# A helical minibinder against peptide deformylase

The binder covers a surface of Bacillota peptide deformylase made of strands, neighbouring loops and a phenylalanine on a helix. Hydrophobic side chains lie there among acidic ones and accessible backbone groups.

Target sequence: MALLKVREIGDPVLRTKAKEIDEVNKKTNELIDNMFETMYAEDGVGLAAPQIGMLKRIAVVDIREGNKVILINPEIIEKEGKAIMEEGCLSIPGETGDVIRAEKIKVKSLNRKGKEVTFLAEGFEARAIQHEIDHLDGILFVDKIIKIAE

Starting binder, 75 residues: MRKKVLLFLIRLRGAIKEIEKVIKKIEKVAEAGGEEFDEEKALNLMNGLDFYLKMTFKMYSKSLSKLIKEIKESQ

Structure prediction before any mutation:
């Protein structure tokens, strides 16, 4: 078990676009395993590789309903609906805010074997996936907090 | 201030809707007629429900307290 250090806002790694990986190998899967363990230890529902200092397009999501989501070179290819919910982030402790996300998404990704898969996500799982994919582009949820002005 | 209150309630209802979805999933597992009760699936969903309840309380209680303070300070 290897717990990784979670980088916090102010670290330039969080604002840098992550690079696609060329192959899924043993080291890739070890990183994914360590990312899940780190996410669980921090009581999170998602973690992206830039948050642990690695500029690779890898992220993990587990909303604790019995299904682990692995994102390798992911792309959201369809979006449907909109919902507003409060978000937080392991890299921005103590901050929360309301963010609009698509309610349903269709995602294309590689799996642990390096094969392309496509799947649907909705609700909180879809929100978590969109949040983690933003991290891969150097986008933090605080960039998307809605502002209520009168 | 009226708009901020209404928007907070919309956001809270959204969170409650996600909790209700998990409850419905658990109900379907528990109410499956003529089939073996899938205890492992129910346990996974119940763990998810526990996490959602704790997360929702932590986030929305804090944001509600902040809104109440803002309303008091604006009067």
């Amino acid at each position: 078990m290897a717990l990784l250090k979670v980088r916090e806002i102010g670290d330039p790694v969080l604002r840098t676009k992550a690079k696609e990986i060329d192959e899924v190998n043993k080291k890739t899967n070890e990183l994914i395993d360590n990312m899940f363990e780190t996410m669980y230890a921090e009581d999170g529902v998602g973690l992206a590789a830039p948050q642990i200092g690695m500029l690779k397009r890898i992220a993990v999501v587990d909303i604790r309903e019995g299904n682990k989501v692995i994102l390798i070179n992911p792309e959201i290819i369809e979006k449907e609906g909109k919902a507003i919910m409060e978000e937080g982030c392991l890299s921005i402790p103590g901050e929360t805010g309301d963010v609009i996300r698509a309610e349903k998404i269709k995602v294309k990704s590689l799996n642990r074997k390096g094969k392309e898969v496509t799947f649907l996500a909705e609700g909180f799982e879809a929100r978590a996936i969109q949040h983690e994919i933003d991290h891969l582009d150097g986008i933090l949820f605080v960039d998307k907090i809605i502002k209520i002005a009168e | 201030m009226r708009k901020k209150v209404l928007l907070f309630l919309i956001r809270l209802r959204g969170a409650i809707k996600e909790i209700e979805k998990v409850i419905k999933k658990i109900e379907k597992v528990a109410e499956a007629g003529g089939e073996e009760f899938d205890e492992e699936k129910a346990l996974n969903l119940m763990n998810g429900l526990d996490f959602y309840l704790k997360m929702t309380f932590k986030m929305y209680s804090k944001s509600l307290s902040k809104l109440i303070k803002e309303i008091k300070e604006s009067q």

All structures here are predicted, and every binding outcome is computed from them rather than measured. Each variant is made from, and compared with, the best design so far, called the baseline. Swaps are always in the binder.

## Tyr52Phe

Predicted binding by the Tyr52Phe variant far surpasses that of the starting design, which cannot be placed reliably on the target. Phe52, in helix 2, rests against target Met85 and Phe124. The swap removes only a hydroxyl, which may fit poorly here, although there are no earlier contacts to compare. This variant becomes the baseline.

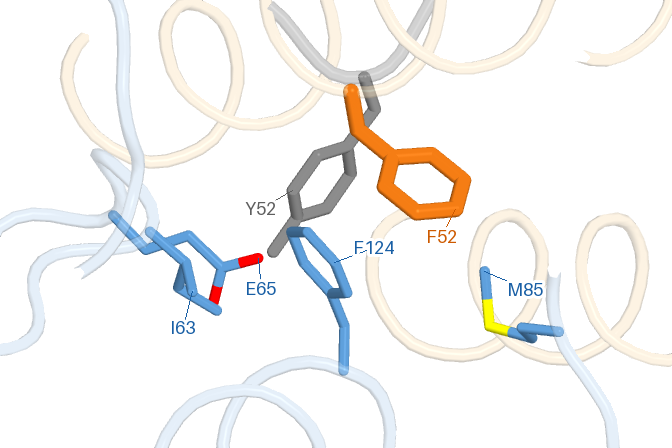
Tyr52Phe, with the old side chain in gray, the new in orange, and target Ile63, Glu65, Met85 and Phe124 in blue. Here and below, any dashes link polar atoms that lie close in one sampled model; only those that persist from model to model count as bonds in the text.

## Lys3Leu

As far as predicted binding goes, Lys3Leu is neutral. In helix 1, either side chain touches target Ile148, but leucine gives up a hydrogen bond to the backbone of target Ala149. That bond appears dispensable. The baseline keeps Lys3.

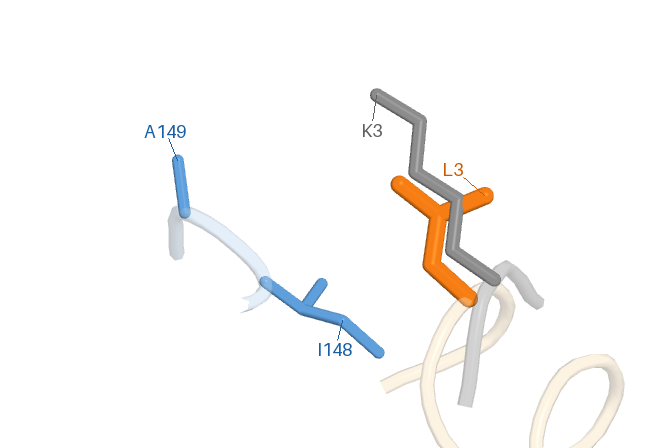
Lys3Leu beside target Ile148 and Ala149.

## Arg11Val + Gly14Asn

Arg11Val + Gly14Asn is expected to strengthen binding. In helix 1, Val11 loses arginine's salt bridge to target Asp98, still touches target Ile84, Glu86 and Asp98, and adds Met85. Where Gly14 only grazes the strand, Asn14 hydrogen-bonds to the backbone of target Ile84 and lies against Met85. Binder Lys4 and Leu7 lose some contacts.

A closer fit along the strand may outweigh the losses, but neither swap can be credited alone. Both are carried forward.

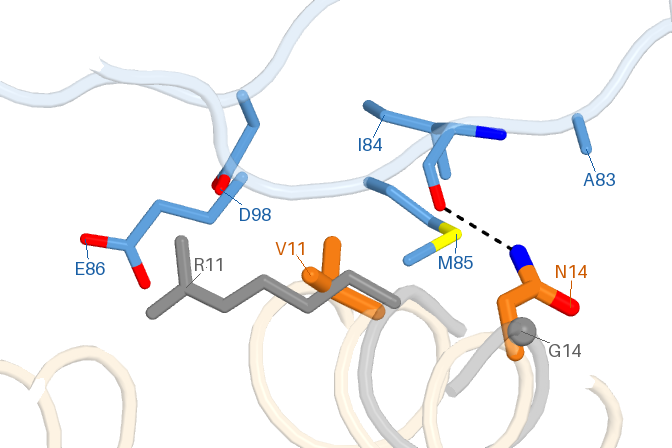
Arg11Val + Gly14Asn with target Ala83, Ile84, Met85, Glu86 and Asp98.

## Glu18Lys

Modelled binding by the Glu18Lys variant falls far behind that of the baseline. Glu18, in helix 1, sits against target Met85, Gly123 and Phe124 and hydrogen-bonds to the Phe124 backbone. Lysine still touches Phe124 and forms a salt bridge with target Glu65, but the backbone bond disappears, as does binder Asn14's contact with Met85.

A carboxylate can accept a hydrogen bond from a backbone amide and lysine cannot, which may explain the loss. Glu18 stays.

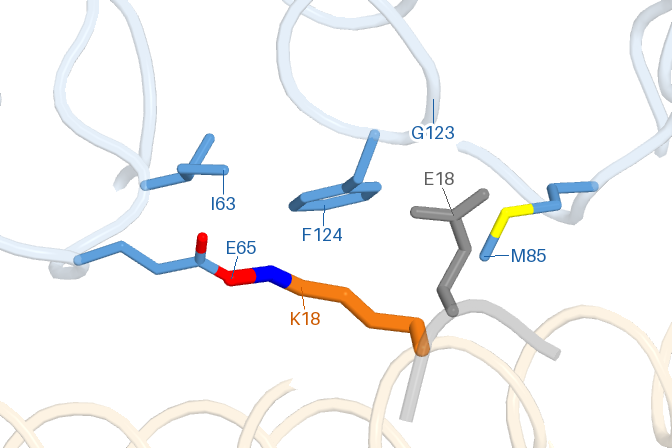
Glu18Lys among target Glu65, Met85, Gly123 and Phe124.

## Glu18Lys + Phe52Arg

For computed binding, Glu18Lys + Phe52Arg is detrimental. Lys18 again lacks the bond to target Phe124, this time pairing with target Glu103. Arg52 keeps the contact with Phe124 and pairs with target Glu65, while binder Lys4 pairs with target Glu150. However, binder Asn44 leaves target Gly66, and binder Gly48 loses its backbone hydrogen bond to target Arg64.

The drop is smaller than with Glu18Lys alone, so Arg52 may compensate in part. Neither swap is kept.

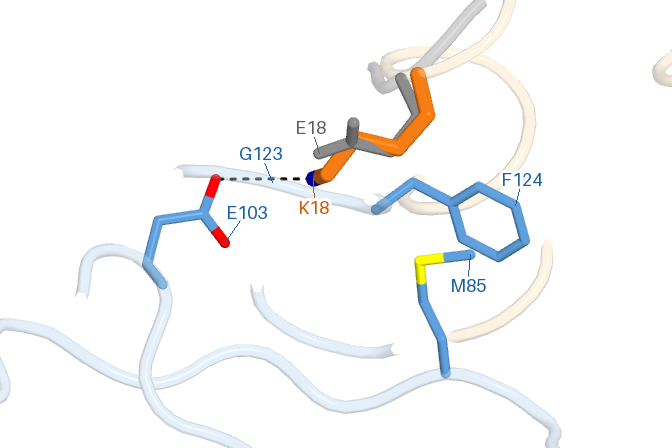
The Glu18Lys swap of this pair, with target Met85, Glu103, Gly123 and Phe124.

## Gly48Ile

Gly48Ile is predicted to weaken binding greatly. Gly48, in helix 2, makes a backbone-to-backbone hydrogen bond with target Arg64. Isoleucine touches target Arg64 and Glu65 but loses that bond, and binder Asn44, Leu45 and Phe51 lose contact with target Gly66, Glu65 and Asp43, respectively. The branched side chain probably props the helix away from the loop. Gly48 stays.

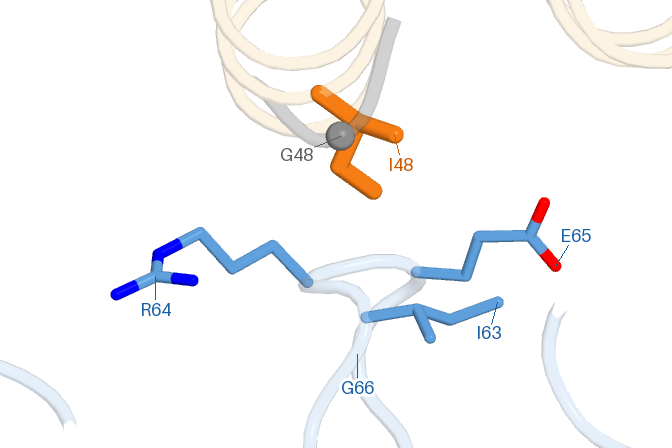
Gly48Ile against target Ile63, Arg64, Glu65 and Gly66.

## Asn44Tyr

Predicted binding by the Asn44Tyr variant trails that of the baseline. Both residues touch target Gly66 from helix 2, and binder Val22 gains contact with target Glu65. Yet the bond between binder Gly48 and target Arg64 is lost again, suggesting that a large ring one turn away disturbs this close approach. The swap is dropped.

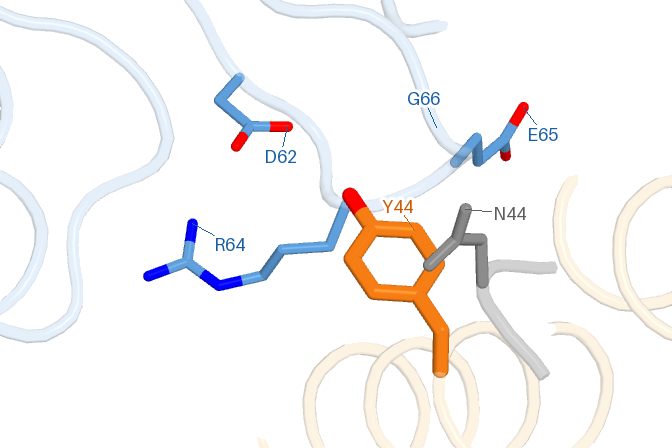
Asn44Tyr near target Asp62, Arg64, Glu65 and Gly66.

## Lys25Ile

In terms of modelled binding, Lys25Ile is strongly detrimental. Lys25, in helix 1, forms a salt bridge with target Glu65, whereas isoleucine finds no lasting partner. Binder Asn44 also parts from target Gly66. The cost could come from placing a branched, nonpolar residue near an acidic loop, and need not reflect the lost charge. Lys25 is retained.

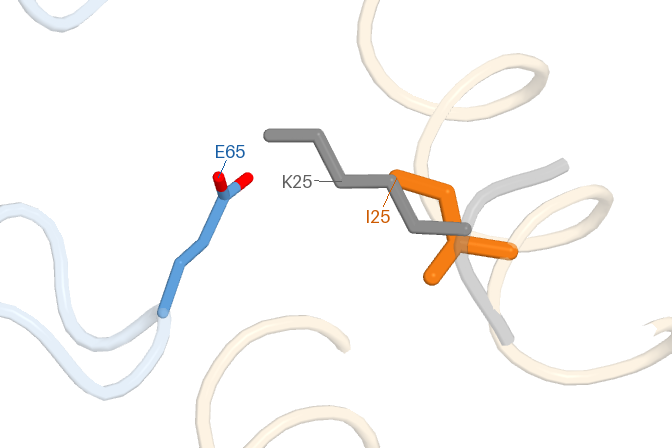
Lys25Ile with target Glu65.

## Ile10Leu + Glu18Asp

The prediction is that Ile10Leu + Glu18Asp weakens binding. In helix 1, Leu10 meets target Ile84 more fully than isoleucine does. Asp18, however, only skims target Met85, Gly123 and Phe124 and makes no backbone bond, and binder Phe51 leaves target Asp43. Aspartate may be too short to stand in for glutamate, though the two swaps are not tested apart. Neither is kept.

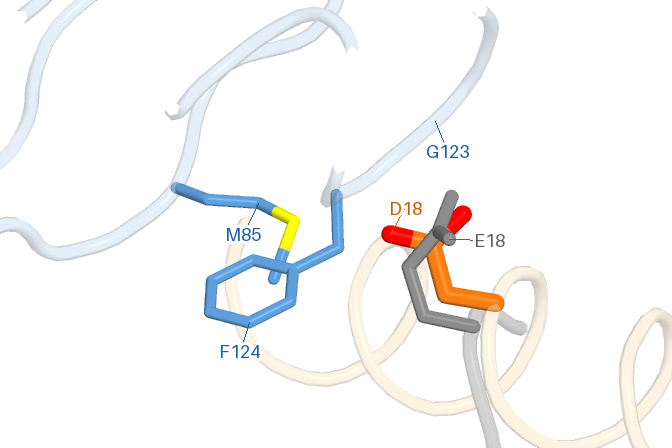
Glu18Asp with target Met85, Gly123 and Phe124.

## Phe51Tyr

Computed binding by the Phe51Tyr variant resembles that of the baseline. Either ring, on helix 2, lies against target Asp43, Val45 and Arg64. Tyrosine adds a hydrogen bond to the Asp43 backbone, which perhaps only repays the cost of taking its hydroxyl out of water. Phe51 stays.

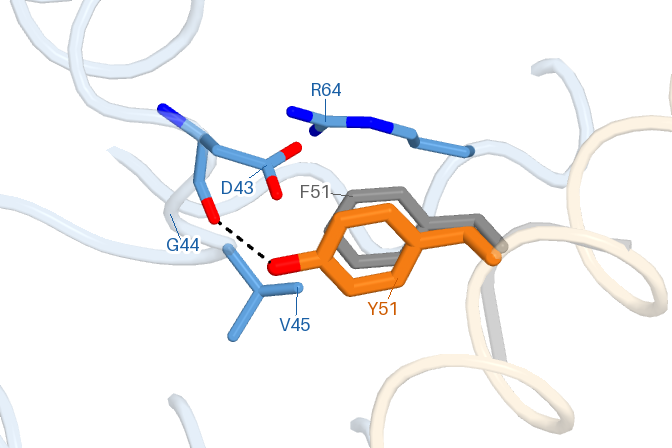
Phe51Tyr beside target Asp43, Gly44, Val45 and Arg64.

## Leu7Gln

Where predicted binding is concerned, Leu7Gln is neutral. Glutamine preserves this helix 1 position's contacts with target Ile84 and Ile148 and adds a hydrogen bond to target Asp98. The polar gain may balance a loss of hydrophobic character. The baseline is unchanged.

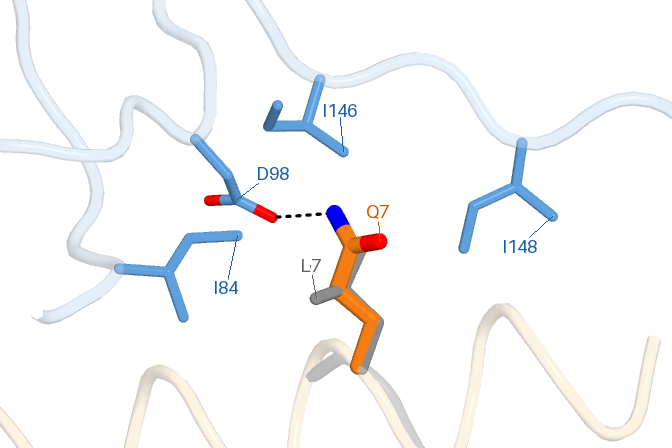
Leu7Gln among target Ile84, Asp98, Ile146 and Ile148.

## Phe52Asn

Phe52Asn is expected to leave binding about the same. Asparagine trades the ring's contact with target Phe124 for a hydrogen bond to the backbone of target Ile63, and binder Asn44 loses touch with target Gly66. An aromatic residue thus seems optional, and the earlier gain may owe more to removing a poorly fitting tyrosine. Phe52 remains.

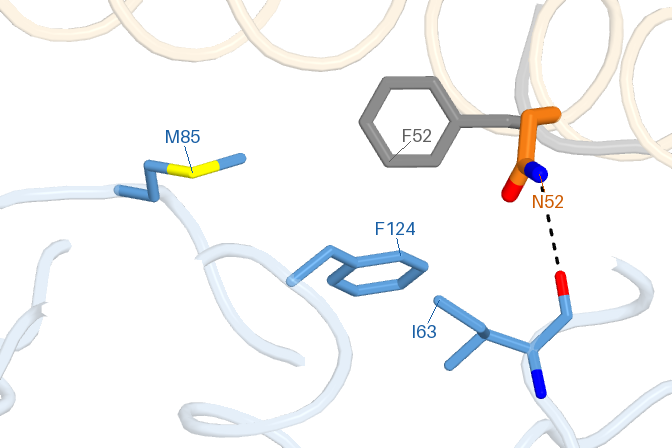
Phe52Asn with target Ile63, Met85 and Phe124.

## Leu7Asn

Modelled binding by the Leu7Asn variant is close to that of the baseline. Asparagine hydrogen-bonds to target Asp98 and still touches target Ile148, but no longer Ile84. Binder Lys4 replaces Lys3 against Ile148 and pairs with target Glu150. These exchanges appear to cancel, and Leu7 stays.

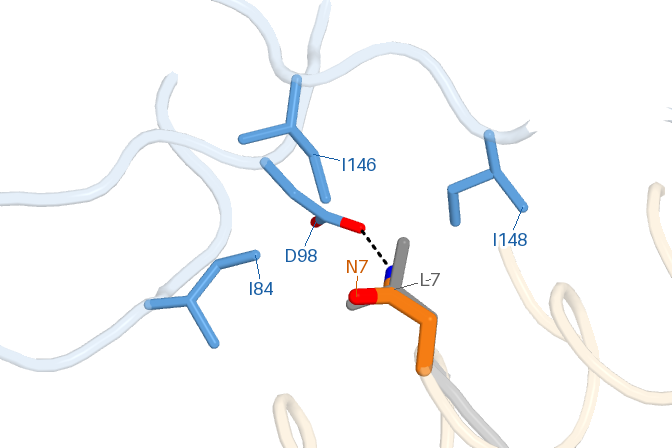
Leu7Asn among target Ile84, Asp98, Ile146 and Ile148.

## Val11Ser

For predicted binding, Val11Ser is beneficial. Valine only leans on target Ile84, Met85, Glu86 and Asp98, whereas serine hydrogen-bonds to Asp98 and to the Glu86 backbone. Binder Leu7 also gains contact with Asp98, and Lys4 engages target Ile148 and Glu150. A small hydroxyl, able both to donate and to accept, probably suits these polar groups better than valine's methyls. Ser11 joins the baseline.

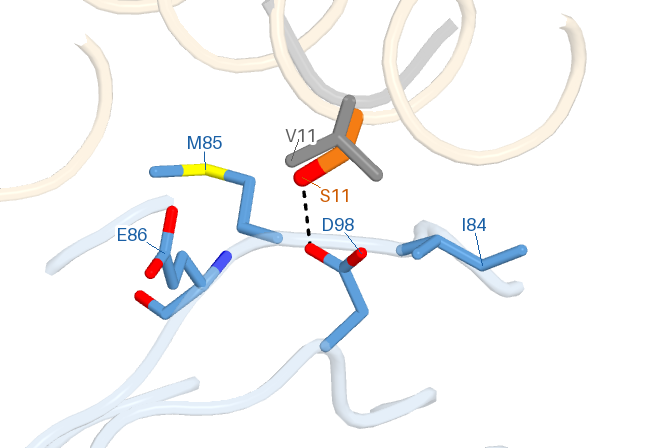
Val11Ser with target Ile84, Met85, Glu86 and Asp98.

## Lys25Gln

Lys25Gln is computed to have little effect on binding. Glutamine only brushes target Glu65, so the salt bridge is lost without evident cost. Set beside Lys25Ile, this suggests that a flexible, polar side chain matters more than a positive charge. The baseline keeps Lys25.

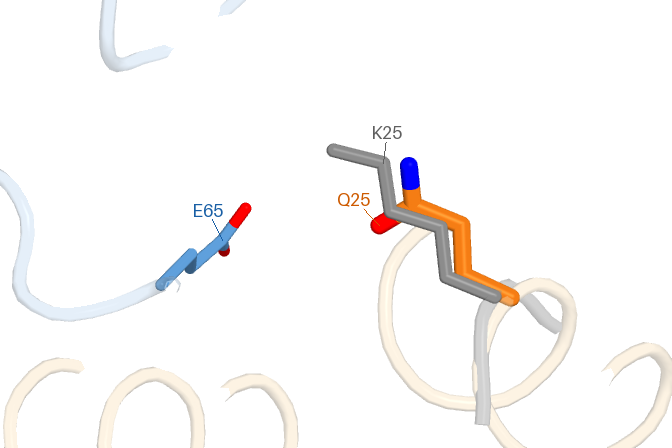
Lys25Gln with target Glu65.

## Ala15Val + Phe51Val

Predicted binding by the Ala15Val + Phe51Val variant roughly matches that of the baseline. Position 15, in helix 1, hardly reaches target Met85 with either residue. Val51 keeps contact with target Arg64 but loses Asp43 and Val45.

Elsewhere, binder Asn44 and Met59 gain contacts while Lys4 and Glu18 lose some. The ring at position 51 seems dispensable, unless Val15 masks its loss. Neither swap is adopted.

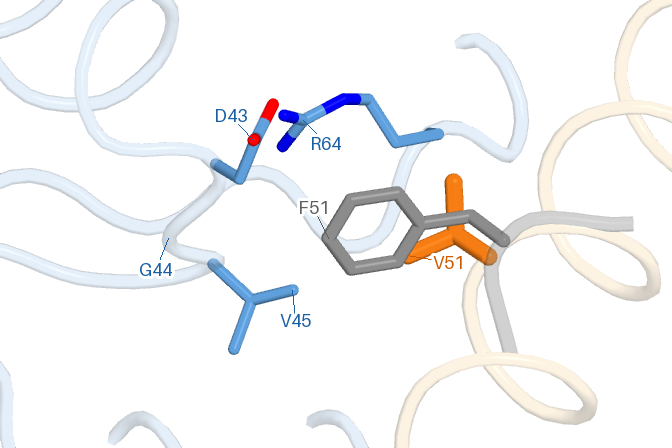
Phe51Val beside target Asp43, Gly44, Val45 and Arg64.

## Lys4Arg

As modelled, Lys4Arg is neutral for binding. Arginine, near the start of helix 1, keeps the contact with target Ile148 but not the salt bridge to target Glu150. That pairing, at the very end of the target chain, probably contributes little. Lys4 stays.

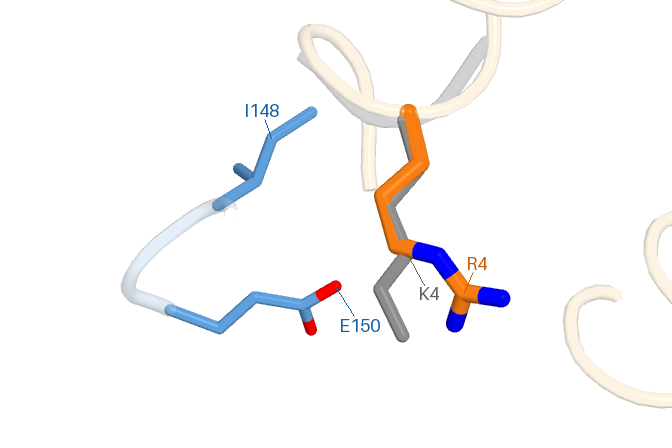
Lys4Arg near target Ile148 and Glu150.

## Met59Arg

Met59Arg is predicted to leave binding essentially unchanged. Met59, in helix 2, touches target Glu86 and Thr96, while arginine touches Glu87 and Thr96. No salt bridge forms despite the acidic neighbours, which may be why the charge brings no gain. The swap is not kept.

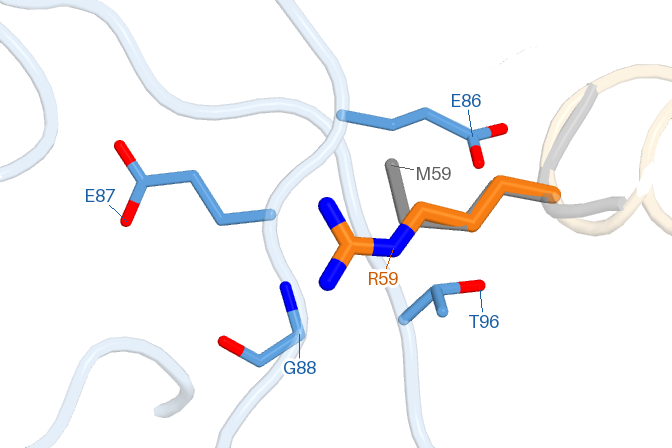
Met59Arg with target Glu86, Glu87, Gly88 and Thr96.

## Arg11Ser + Gly14Asn + Tyr52Phe

The best design overall carries these three swaps, with position 11 reaching serine by way of valine. Its predicted binding far exceeds that of the starting design, and its interface is modelled with confidence.

Final sequence: MRKKVLLFLISLRNAIKEIEKVIKKIEKVAEAGGEEFDEEKALNLMNGLDFFLKMTFKMYSKSLSKLIKEIKESQ

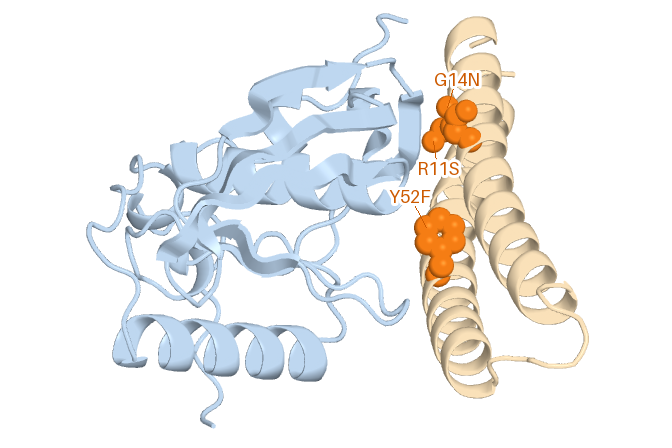
The final complex, with the target in pale blue, the binder in pale orange and side chains that differ from the start as orange spheres.

## What the target wants from a binder

The predictions favor a binder that hydrogen-bonds to the target's backbone. On helix 1, a small hydroxyl at position 11 serves target Glu86 and Asp98, and glutamate at 18 reaches the backbone of target Phe124. Asparagine at 14 bonds to the backbone of target Ile84, though its separate contribution is untested. Position 25, near target Glu65, does best with a flexible polar residue such as lysine or glutamine.

On helix 2, the predictions favor glycine at 48, close against target Arg64, and asparagine over a bulky ring at 44. Position 52 accepts phenylalanine or asparagine. Positions 3, 4, 7, 15, 51 and 59 tolerate the swaps tried without gaining from them.

The residues to avoid are tyrosine at 44 or 52, isoleucine at 25 or 48, and lysine, or possibly aspartate, at 18. Although this surface is acidic, new salt bridges do not restore predicted binding in variants that lose the backbone bond at position 18.